Scientist: The target is a hotdog fold thioesterase from Natrialbaceae: MTDDVDAAREHIRADPFCGTLGIDFATIEPGYAETTLTVTEDVVNFNGKLHGAVIFALADAAAAAATQADGQTVVGIETNTSFLSAAEPGDTLIATARIIHESSQLNGTRVVVEKEDGTQIAMFRVRGYRIE

The starting antibody Fv, numbered sequentially along each chain, is: VH: QVQLVESGGVVVQPGGSLRLSCAASGFTFSDYFMHWVRQAPGKGLEWVSLISGSEGTTHYSDSVKGRFTISRDNSKNSLYLQMNSLRTEDTALYYCAKGGEPRSSFQVIEAWGQGTLVTVSS VL: QSVLTQPPSASGTPGQRVTISCSGSSADFGDYDVNWYQHLPGTAPKLLIYSDDERASGVPDRFSGSKSGTSASLAISGLQSEDEADYYCAAVGFTNTVVFGGGTKLTVL

The predicted pose of the binder on its target:
């Protein structure tokens, strides 16, 4: 059993910003993570749809968990987000993150954000840089 | 050396239930995603299910969703497949399988057992 | 990616190079990684290629993989009689599932 992974999971799940938004870390494994959100009225934009910044936060949290689950410190240096469909209050979203490329200092992580029924909400990529 | 040994395959009637087991050794079991893959007689390989290392997150193929439950006991290095509401099309050799390195390869099936035969017939 | 299409059979003579194709049915095939498995009847399947073109440990360098567009290929150079087996491609890494192709039975003449 790796104590570093257990400690990292506790640290990641304690994220105060995710707590404020209602983002849960459903799965944290090295190289893989899932985050979830049930959309409330507090996180919608002025058109009554889930705020794009909250979609970003859900995906970014999953990517951060995937890359840091074994205790590495990784900072995001570049992101790309494609918003595909809107979400509304009452919807539950799942963001699934995977490392798709990794070298000694750089990684690329892809996140797919979906509703529970499989409707694609967003696609997200982040380039991360590992800090010694 | 990685070893995966399946057991529990028997003849069972349609509508019945069956639990398969897999004993794992030669690696740190809790670090790896595990899979079940099956092969019906005369057919190709079909992925059935996976479960994550220590937190037990599961995914299923559409053909078994709602009827099969994958589980693991990391203290016993054991993987399980609970199969309910069995159908004749579930007849297959069921393989226990180990995923690759978690960070990059968890959906790569790196090692396979020899399989246990489940026959669903009336 | 819901379907991967492989030719049901392929053949060659010892020493030849053969290729086995694996075609995706959707535009997102390029987002998947492709793995290849060898299945000798009566044995467990064996990983040959992962991440499109990486050989698994112990696999001879006469096995190679490639991917372009909506298609992937397994190539076997210097074909040998023990290469007679079923070969499966699998698409992974874009969804939480694993999708196998239908398999190709390779006969060494």
């Amino acid at each position: 059993m790796t104590d570093d992974v257990d400690a990292a999971r506790e640290h990641i799940r304690a994220d105060p910003f995710c707590g404020t938004l209602g983002i849960d870390f459903a799965t944290i494994e090295p190289g893989y993570a899932e985050t979830t959100l049930t959309v409330t009225e507090d996180v919608v934009n002025f058109n009554g749809k889930l705020h794009g910044a909250v979609i970003f936060a859900l995906a970014d949290a999953a990517a951060a968990a995937a890359t840091q689950a074994d205790g590495q410190t990784v900072v995001g240096i570049e992101t790309n987000t494609s918003f595909l469909s809107a979400a509304e209050p009452g919807d539950t979203l799942i963001a699934t993150a995977r490392i798709i490329h990794e070298s000694s200092q750089l990684n690329g992580t892809r996140v797919v954000v979906e509703k529970e029924d499989g409707t694609q909400i967003a696609m997200f990529r982040v380039r991360g840089y590992r800090i010694e | 050396q990685v070893q995966l040994v399946e057991s529990g395959g028997v003849v069972v009637q349609p509508g019945g239930s069956l639990r398969l087991s897999c004993a794992a050794s030669g690696f740190t079991f809790s670090d790896y995603f595990m899979h079940w893959v099956r092969q019906a007689p005369g057919k190709g390989l079909e992925w059935v299910s996976l479960i994550s290392g220590s937190e037990g997150t599961t995914h299923y193929s559409d053909s078994v969703k709602g009827r099969f439950t994958i589980s693991r006991d990391n203290s016993k290095n054991s993987l399980y497949l609970q199969m309910n509401s069995l159908r004749t099309e579930d007849t297959a050799l069921y393989y226990c399988a180990k995923g690759g390195e978690p960070r990059s390869s968890f959906q790569v099936i790196e090692a396979w057992g020899q399989g246990t035969l489940v026959t669903v017939s009336s | 990616q819901s379907v991967l299409t492989q030719p049901p059979s392929a053949s060659g003579t010892p020493g030849q190079r053969v290729t086995i194709s694996c075609s995706g049915s959707s535009a997102d095939f390029g987002d998947y990684d492709v793995n290849w498995y060898q299945h000798l009847p009566g044995t467990a399947p064996k990983l040959l290629i992962y991440s499109d073109d990486e050989r698994a440990s112990g696999v001879p360098d006469r096995f190679s993989g490639s991917k372009s567009g909506t298609s992937a290929s397994l190539a076997i150079s210097g074909l040998q009689s023990e290469d007679e087996a079923d070969y499966y491609c699998a698409a992974v890494g874009f969804t939480n599932t694993v999708v196998f192709g239908g398999g190709t039975k390779l006969t060494v003449l």

Where do they meet?

Colleague: On target strands carrying E29, Y32, R98 and R110, bordered by helical R9 and R13 and loop residue D70. All structures and binding outcomes here are computed, not measured.

Scientist: The first trial is VH E55→M in CDR-H2. The glutamate forms salt bridges with target R9 and R13 and hydrogen bonds with I28 and E29. Is the variant predicted to be the better binder?

Colleague: No, predicted far worse, with no reliable pose. Neutral methionine probably cannot replace the charge pairing.

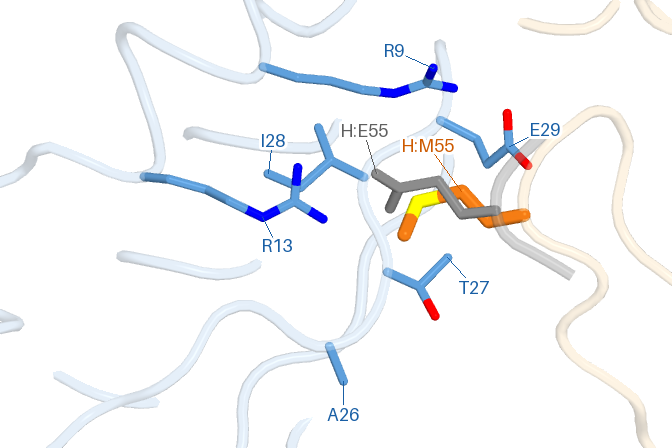
VH E55→M, old side chain gray and new orange, with target residues including R9, R13 and E29 in blue. In every panel, a dashed line is a polar contact in that particular model; some don't hold up in repeat predictions, and the text doesn't count them.

Scientist: VL N96 in CDR-L3 hydrogen-bonds to target Y32. Does N96→G improve binding over the start, our reference?

Colleague: No, predicted binding declines sharply, and the placement becomes uncertain. Glycine lacks the bonding amide and may also loosen the loop.

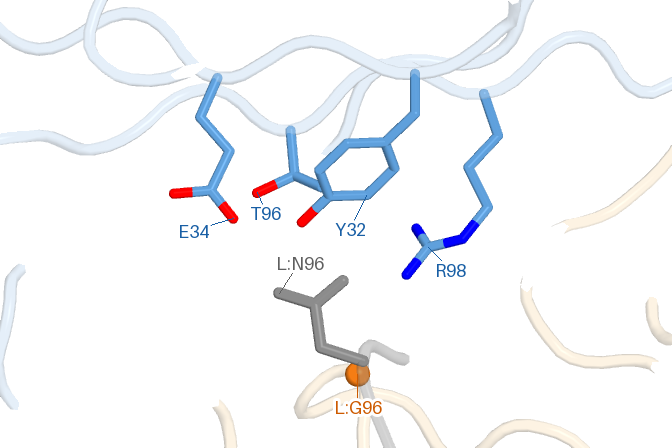
VL N96→G on the reference pose, near target Y32 and R98.

Scientist: Take VH S54→A, E55→S and T57→S together. S54 hydrogen-bonds to target R9 and E29, E55 pairs with the arginines, and T57 bonds to target T27. Is affinity gained or lost?

Colleague: Much is predicted lost, with no dependable pose. Removing the E55 charge could explain it, but the mutations are not separated.

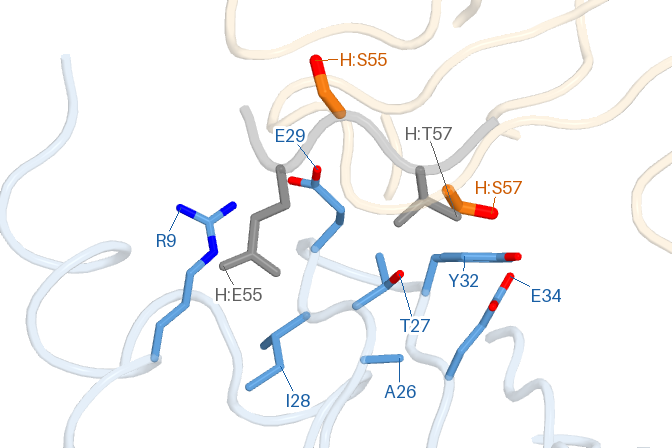
VH E55→S and T57→S on the reference pose, near target R9, T27 and E29.

Scientist: VL Y32 in CDR-L1 has no consistent target contact. Is Y32→E likely to reinforce the interaction?

Colleague: Yes, it is predicted to, and this becomes the reference. The glutamate has no consistent contact in this model either. VH E55 gains packing against target E29, while VL F94 leaves target M123. These shifts do not clearly explain the gain, though an acid may suit the arginine-rich surface.

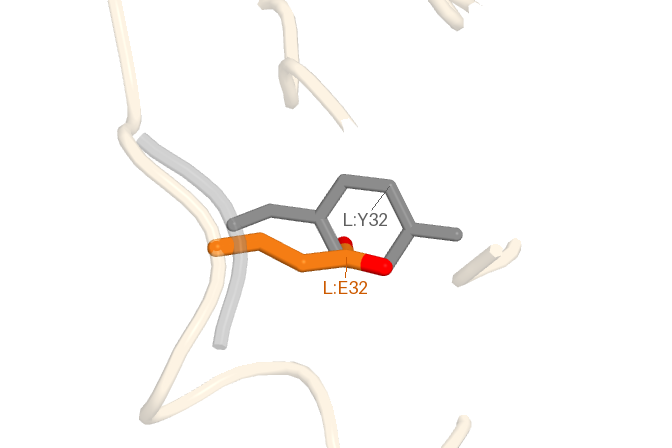
VL Y32→E, with no target residue close enough to draw.

Scientist: VH S52 in CDR-H2 touches and hydrogen-bonds to target E29. Good or bad for binding: S52→D?

Colleague: Very bad, by prediction, and no clear pose emerges. Replacing a hydroxyl donor with an acid probably repels E29.

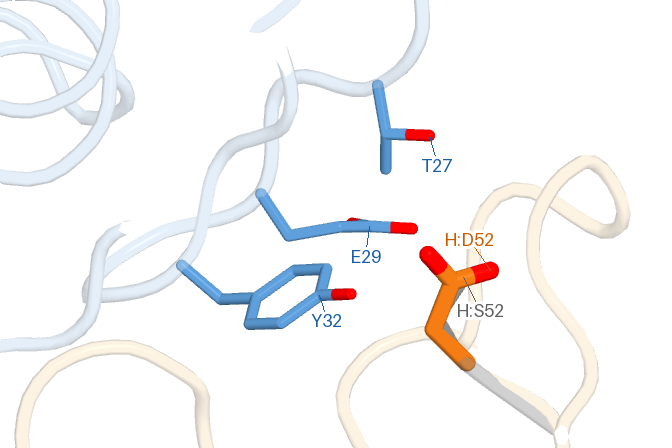
VH S52→D on the reference pose, near target T27, E29 and Y32.

Scientist: VH R103 in CDR-H3 forms salt bridges with target D70 and E102 and bonds to the backbones of P30 and T67. Does R103→G retain less affinity than the reference?

Colleague: Yes, far less is predicted, with no settled placement. Glycine presumably lacks the reach and charge this acidic patch calls for.

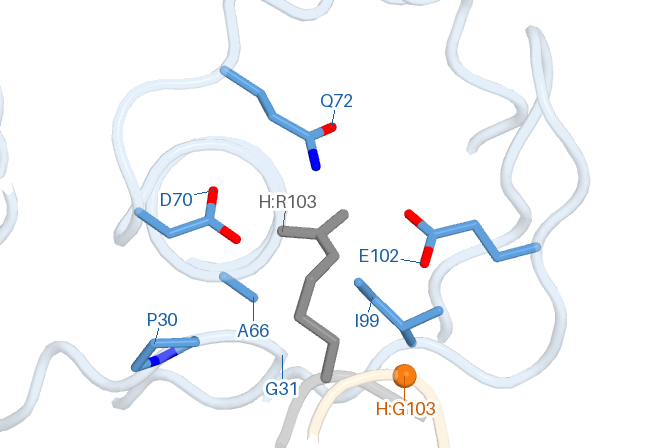
VH R103→G on the reference pose, near target P30, D70 and E102.

Scientist: VH E55→F puts a ring where glutamate pairs with target R9 and R13. Is this predicted to bind better?

Colleague: No, predicted far worse, without a trustworthy pose. Aromatic rings can stack against arginine, but as with methionine, hydrophobic bulk seems no substitute for charge.

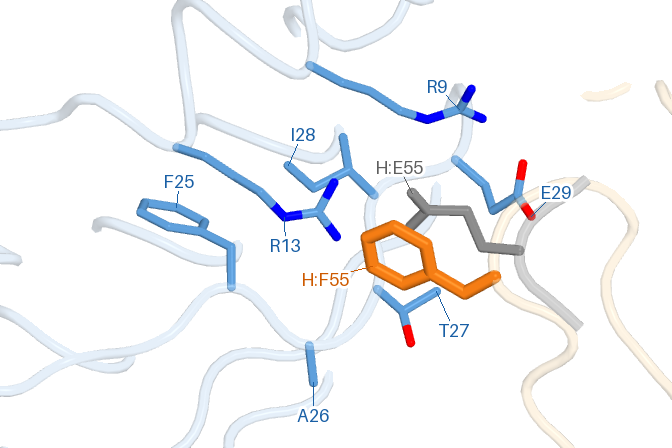
VH E55→F on the reference pose, near target R9, R13 and F25.

Scientist: Consider VH S52→D, G53→L and T57→I. S52 and the G53 backbone bond to target E29, and T57 to target T27. Does binding improve?

Colleague: No, computed binding falls steeply, and the new contacts cannot be trusted. S52→D did that alone, so the effect of the bulkier residues is unknown.

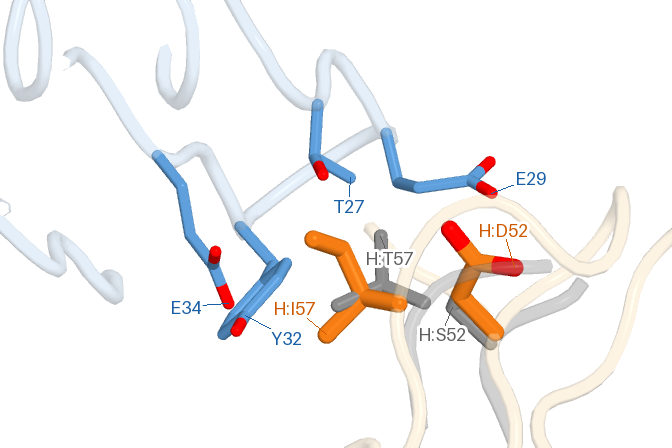
VH T57→I and S52→D on the reference pose, near target T27 and E29.

Scientist: Now VH F33→L with VL F94→Y and T95→S. F33 rests against target Y32, F94 against target R98, R110 and V112, and T95 grazes target E114. Does the variant gain or lose affinity?

Colleague: It is predicted to lose heavily, with its position unresolved. Disturbed aromatic packing is plausible, though no single mutation can be blamed.

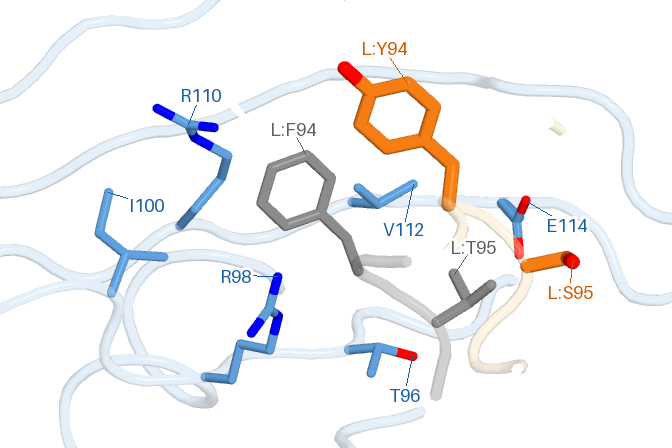
VL F94→Y and T95→S on the reference pose, near target R98, R110 and V112.

Scientist: Next come VH R103→H, VL D31→Q and VL G93→Q. R103 pairs with target D70 and E102, D31 with target R110, and G93 brushes target R98. Is the interaction likely reinforced?

Colleague: No, it is predicted to be badly undermined, with no reliable arrangement. Histidine is shorter and mostly neutral, and glutamine uncharged, so salt bridges may vanish on both chains.

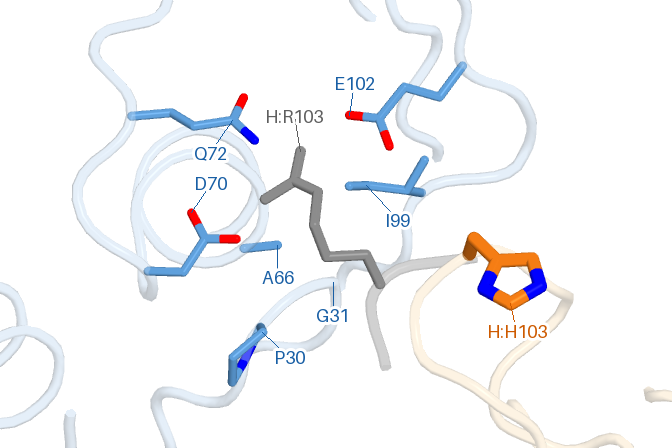
VH R103→H on the reference pose, near target D70, Q72 and E102.

Scientist: VH T57 bonds to target T27, VH F106 lies against target G31, Y32 and R98, and VL D31 pairs with target R110. Good or bad: T57→A, F106→L and D31→E together?

Colleague: Good, by prediction, and this becomes the reference. A57 nestles against target T27 and Y32, L106 touches only target G31, and E31 pairs with target R125 instead. VH S54 loses its bond to target R9, and VH E55 its packing on target E29. The longer acid or the alanine's fit may help, but neither is isolated.

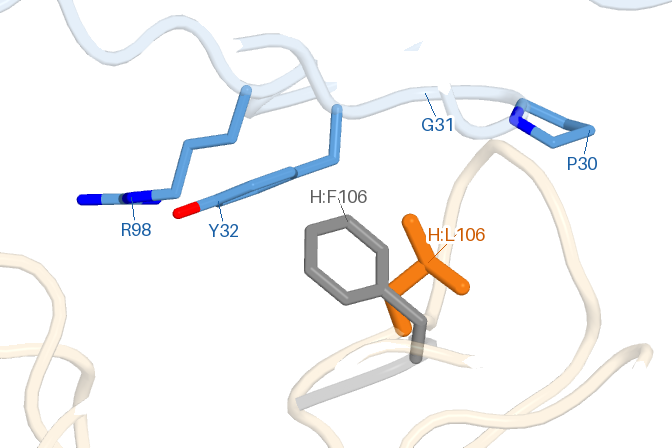
VH F106→L near target P30, G31, Y32 and R98.

Scientist: What about VH E55→Q, R103→E and S104→D? E55 pairs with target R9 and R13, R103 with target D70 and E102, and S104 skims that same E102. Is less affinity retained?

Colleague: Yes, far less is expected, and the pose is indeterminate. Neutralizing E55 while pointing two acids at an acidic patch probably spoils the charge match.

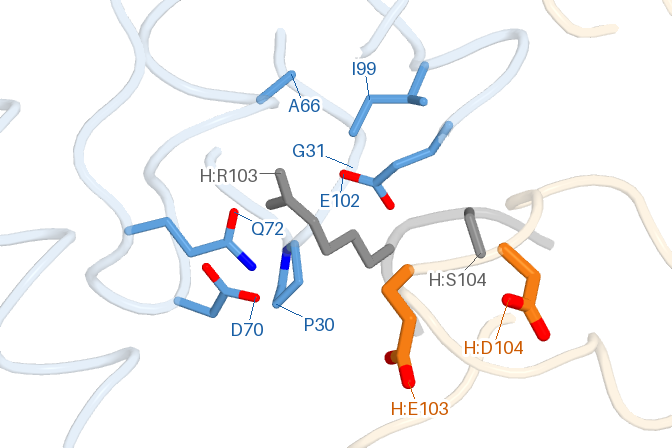
VH R103→E and S104→D on the reference pose, near target D70 and E102.

Scientist: VH S52→H, G53→Y and E55→D replace residues that all hydrogen-bond to target E29. Is this the better predicted binder?

Colleague: No, predicted far worse, with no convincing fit. The rings may crowd E29, and aspartate may fall short of the target arginines, but this trial cannot distinguish those effects.

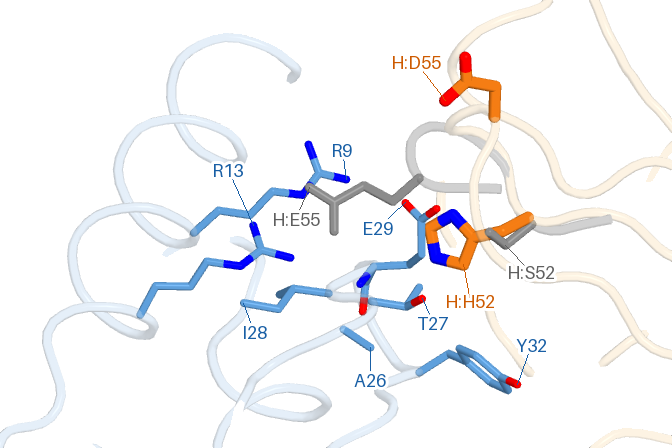
VH E55→D and S52→H on the reference pose, near target R9, R13 and E29.

Scientist: VH L106 in CDR-H3 touches target G31. Does reverting it, L106→F, improve binding?

Colleague: Yes, predicted binding improves, making this the reference. The ring meets target Y32 and R98, probably covering them better than leucine can. VH D31 gains a hydrogen bond to target T2, while VH H59 loses one to target E34 and VH R103 its backbone bond to target P30. The earlier gain thus seems due to VH T57→A, VL D31→E or both.

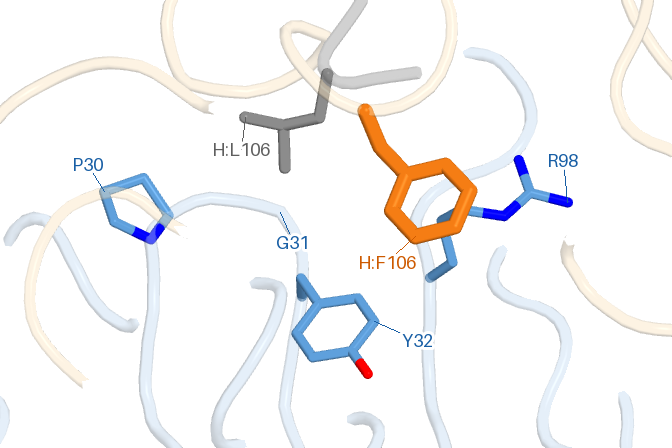
VH L106→F near target P30, G31, Y32 and R98.

Scientist: VL E31 forms a salt bridge with target R125. Does E31→L gain or lose affinity?

Colleague: It loses a great deal of predicted affinity. Leucine still touches R125, suggesting that charge matters more than contact there. The bond from VH H59 to target E34 returns, and that from VH D31 to target T2 goes.

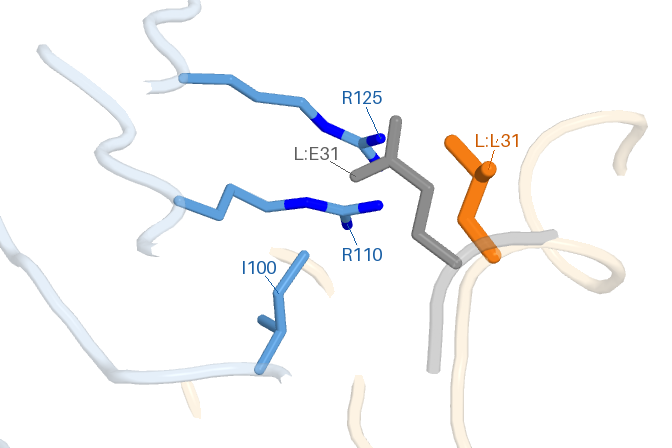
VL E31→L near target I100, R110 and R125.

Scientist: VH F33 in CDR-H1 rests against target Y32. Is F33→A likely to reinforce the interaction?

Colleague: No, it is predicted to undermine it severely, leaving the pose in doubt. Alanine probably leaves a gap where the rings met.

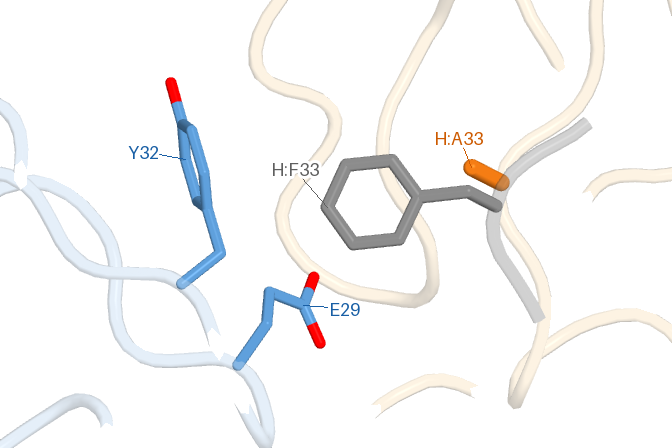
VH F33→A near target E29 and Y32.

Scientist: VL F94 in CDR-L3 now lies against target Q120 and M123. Good or bad for binding: F94→L?

Colleague: Neither: predicted binding is about the same, so the reference stays. Leucine only brushes target R110, while VL D28 gains a salt bridge to target R125. The ring may be dispensable, or the new bridge may compensate.

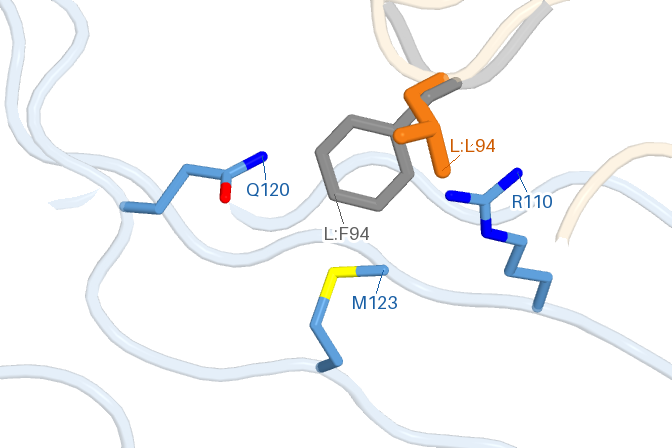
VL F94→L near target R110, Q120 and M123.

Scientist: Which design is best overall?

Colleague: The one carrying VH T57→A, VL D31→E and VL Y32→E, predicted to bind far better than the start and with a confidently modelled interface: VH: QVQLVESGGVVVQPGGSLRLSCAASGFTFSDYFMHWVRQAPGKGLEWVSLISGSEGATHYSDSVKGRFTISRDNSKNSLYLQMNSLRTEDTALYYCAKGGEPRSSFQVIEAWGQGTLVTVSS VL: QSVLTQPPSASGTPGQRVTISCSGSSADFGEEDVNWYQHLPGTAPKLLIYSDDERASGVPDRFSGSKSGTSASLAISGLQSEDEADYYCAAVGFTNTVVFGGGTKLTVL

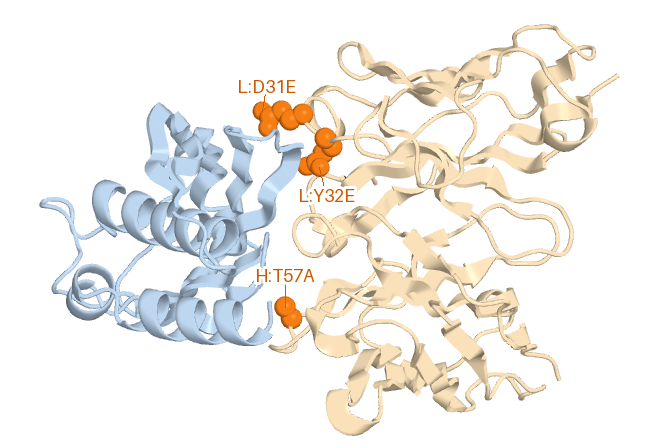
The final complex, target pale blue and binder pale orange, with side chains differing from the start as orange spheres.

Scientist: What does this target want from a binder?

Colleague: The predictions favor matched charges: VH E55 for target R9 and R13, VH R103 for target D70 and E102, and VL E31 for target R125. They also favor VL E32, which pairs with target R98 and R110 in the final model.

Around target Y32, they favor phenylalanines at VH 33 and 106, with alanine accommodated at VH 57. Small polar side chains suit VH S52, facing target E29, and VL N96, which ends up bonded to target R98. VL 94 accepts phenylalanine or leucine.

They argue against removing those charges, putting an acid beside target E29, shrinking either VH ring or reducing VL N96 to glycine.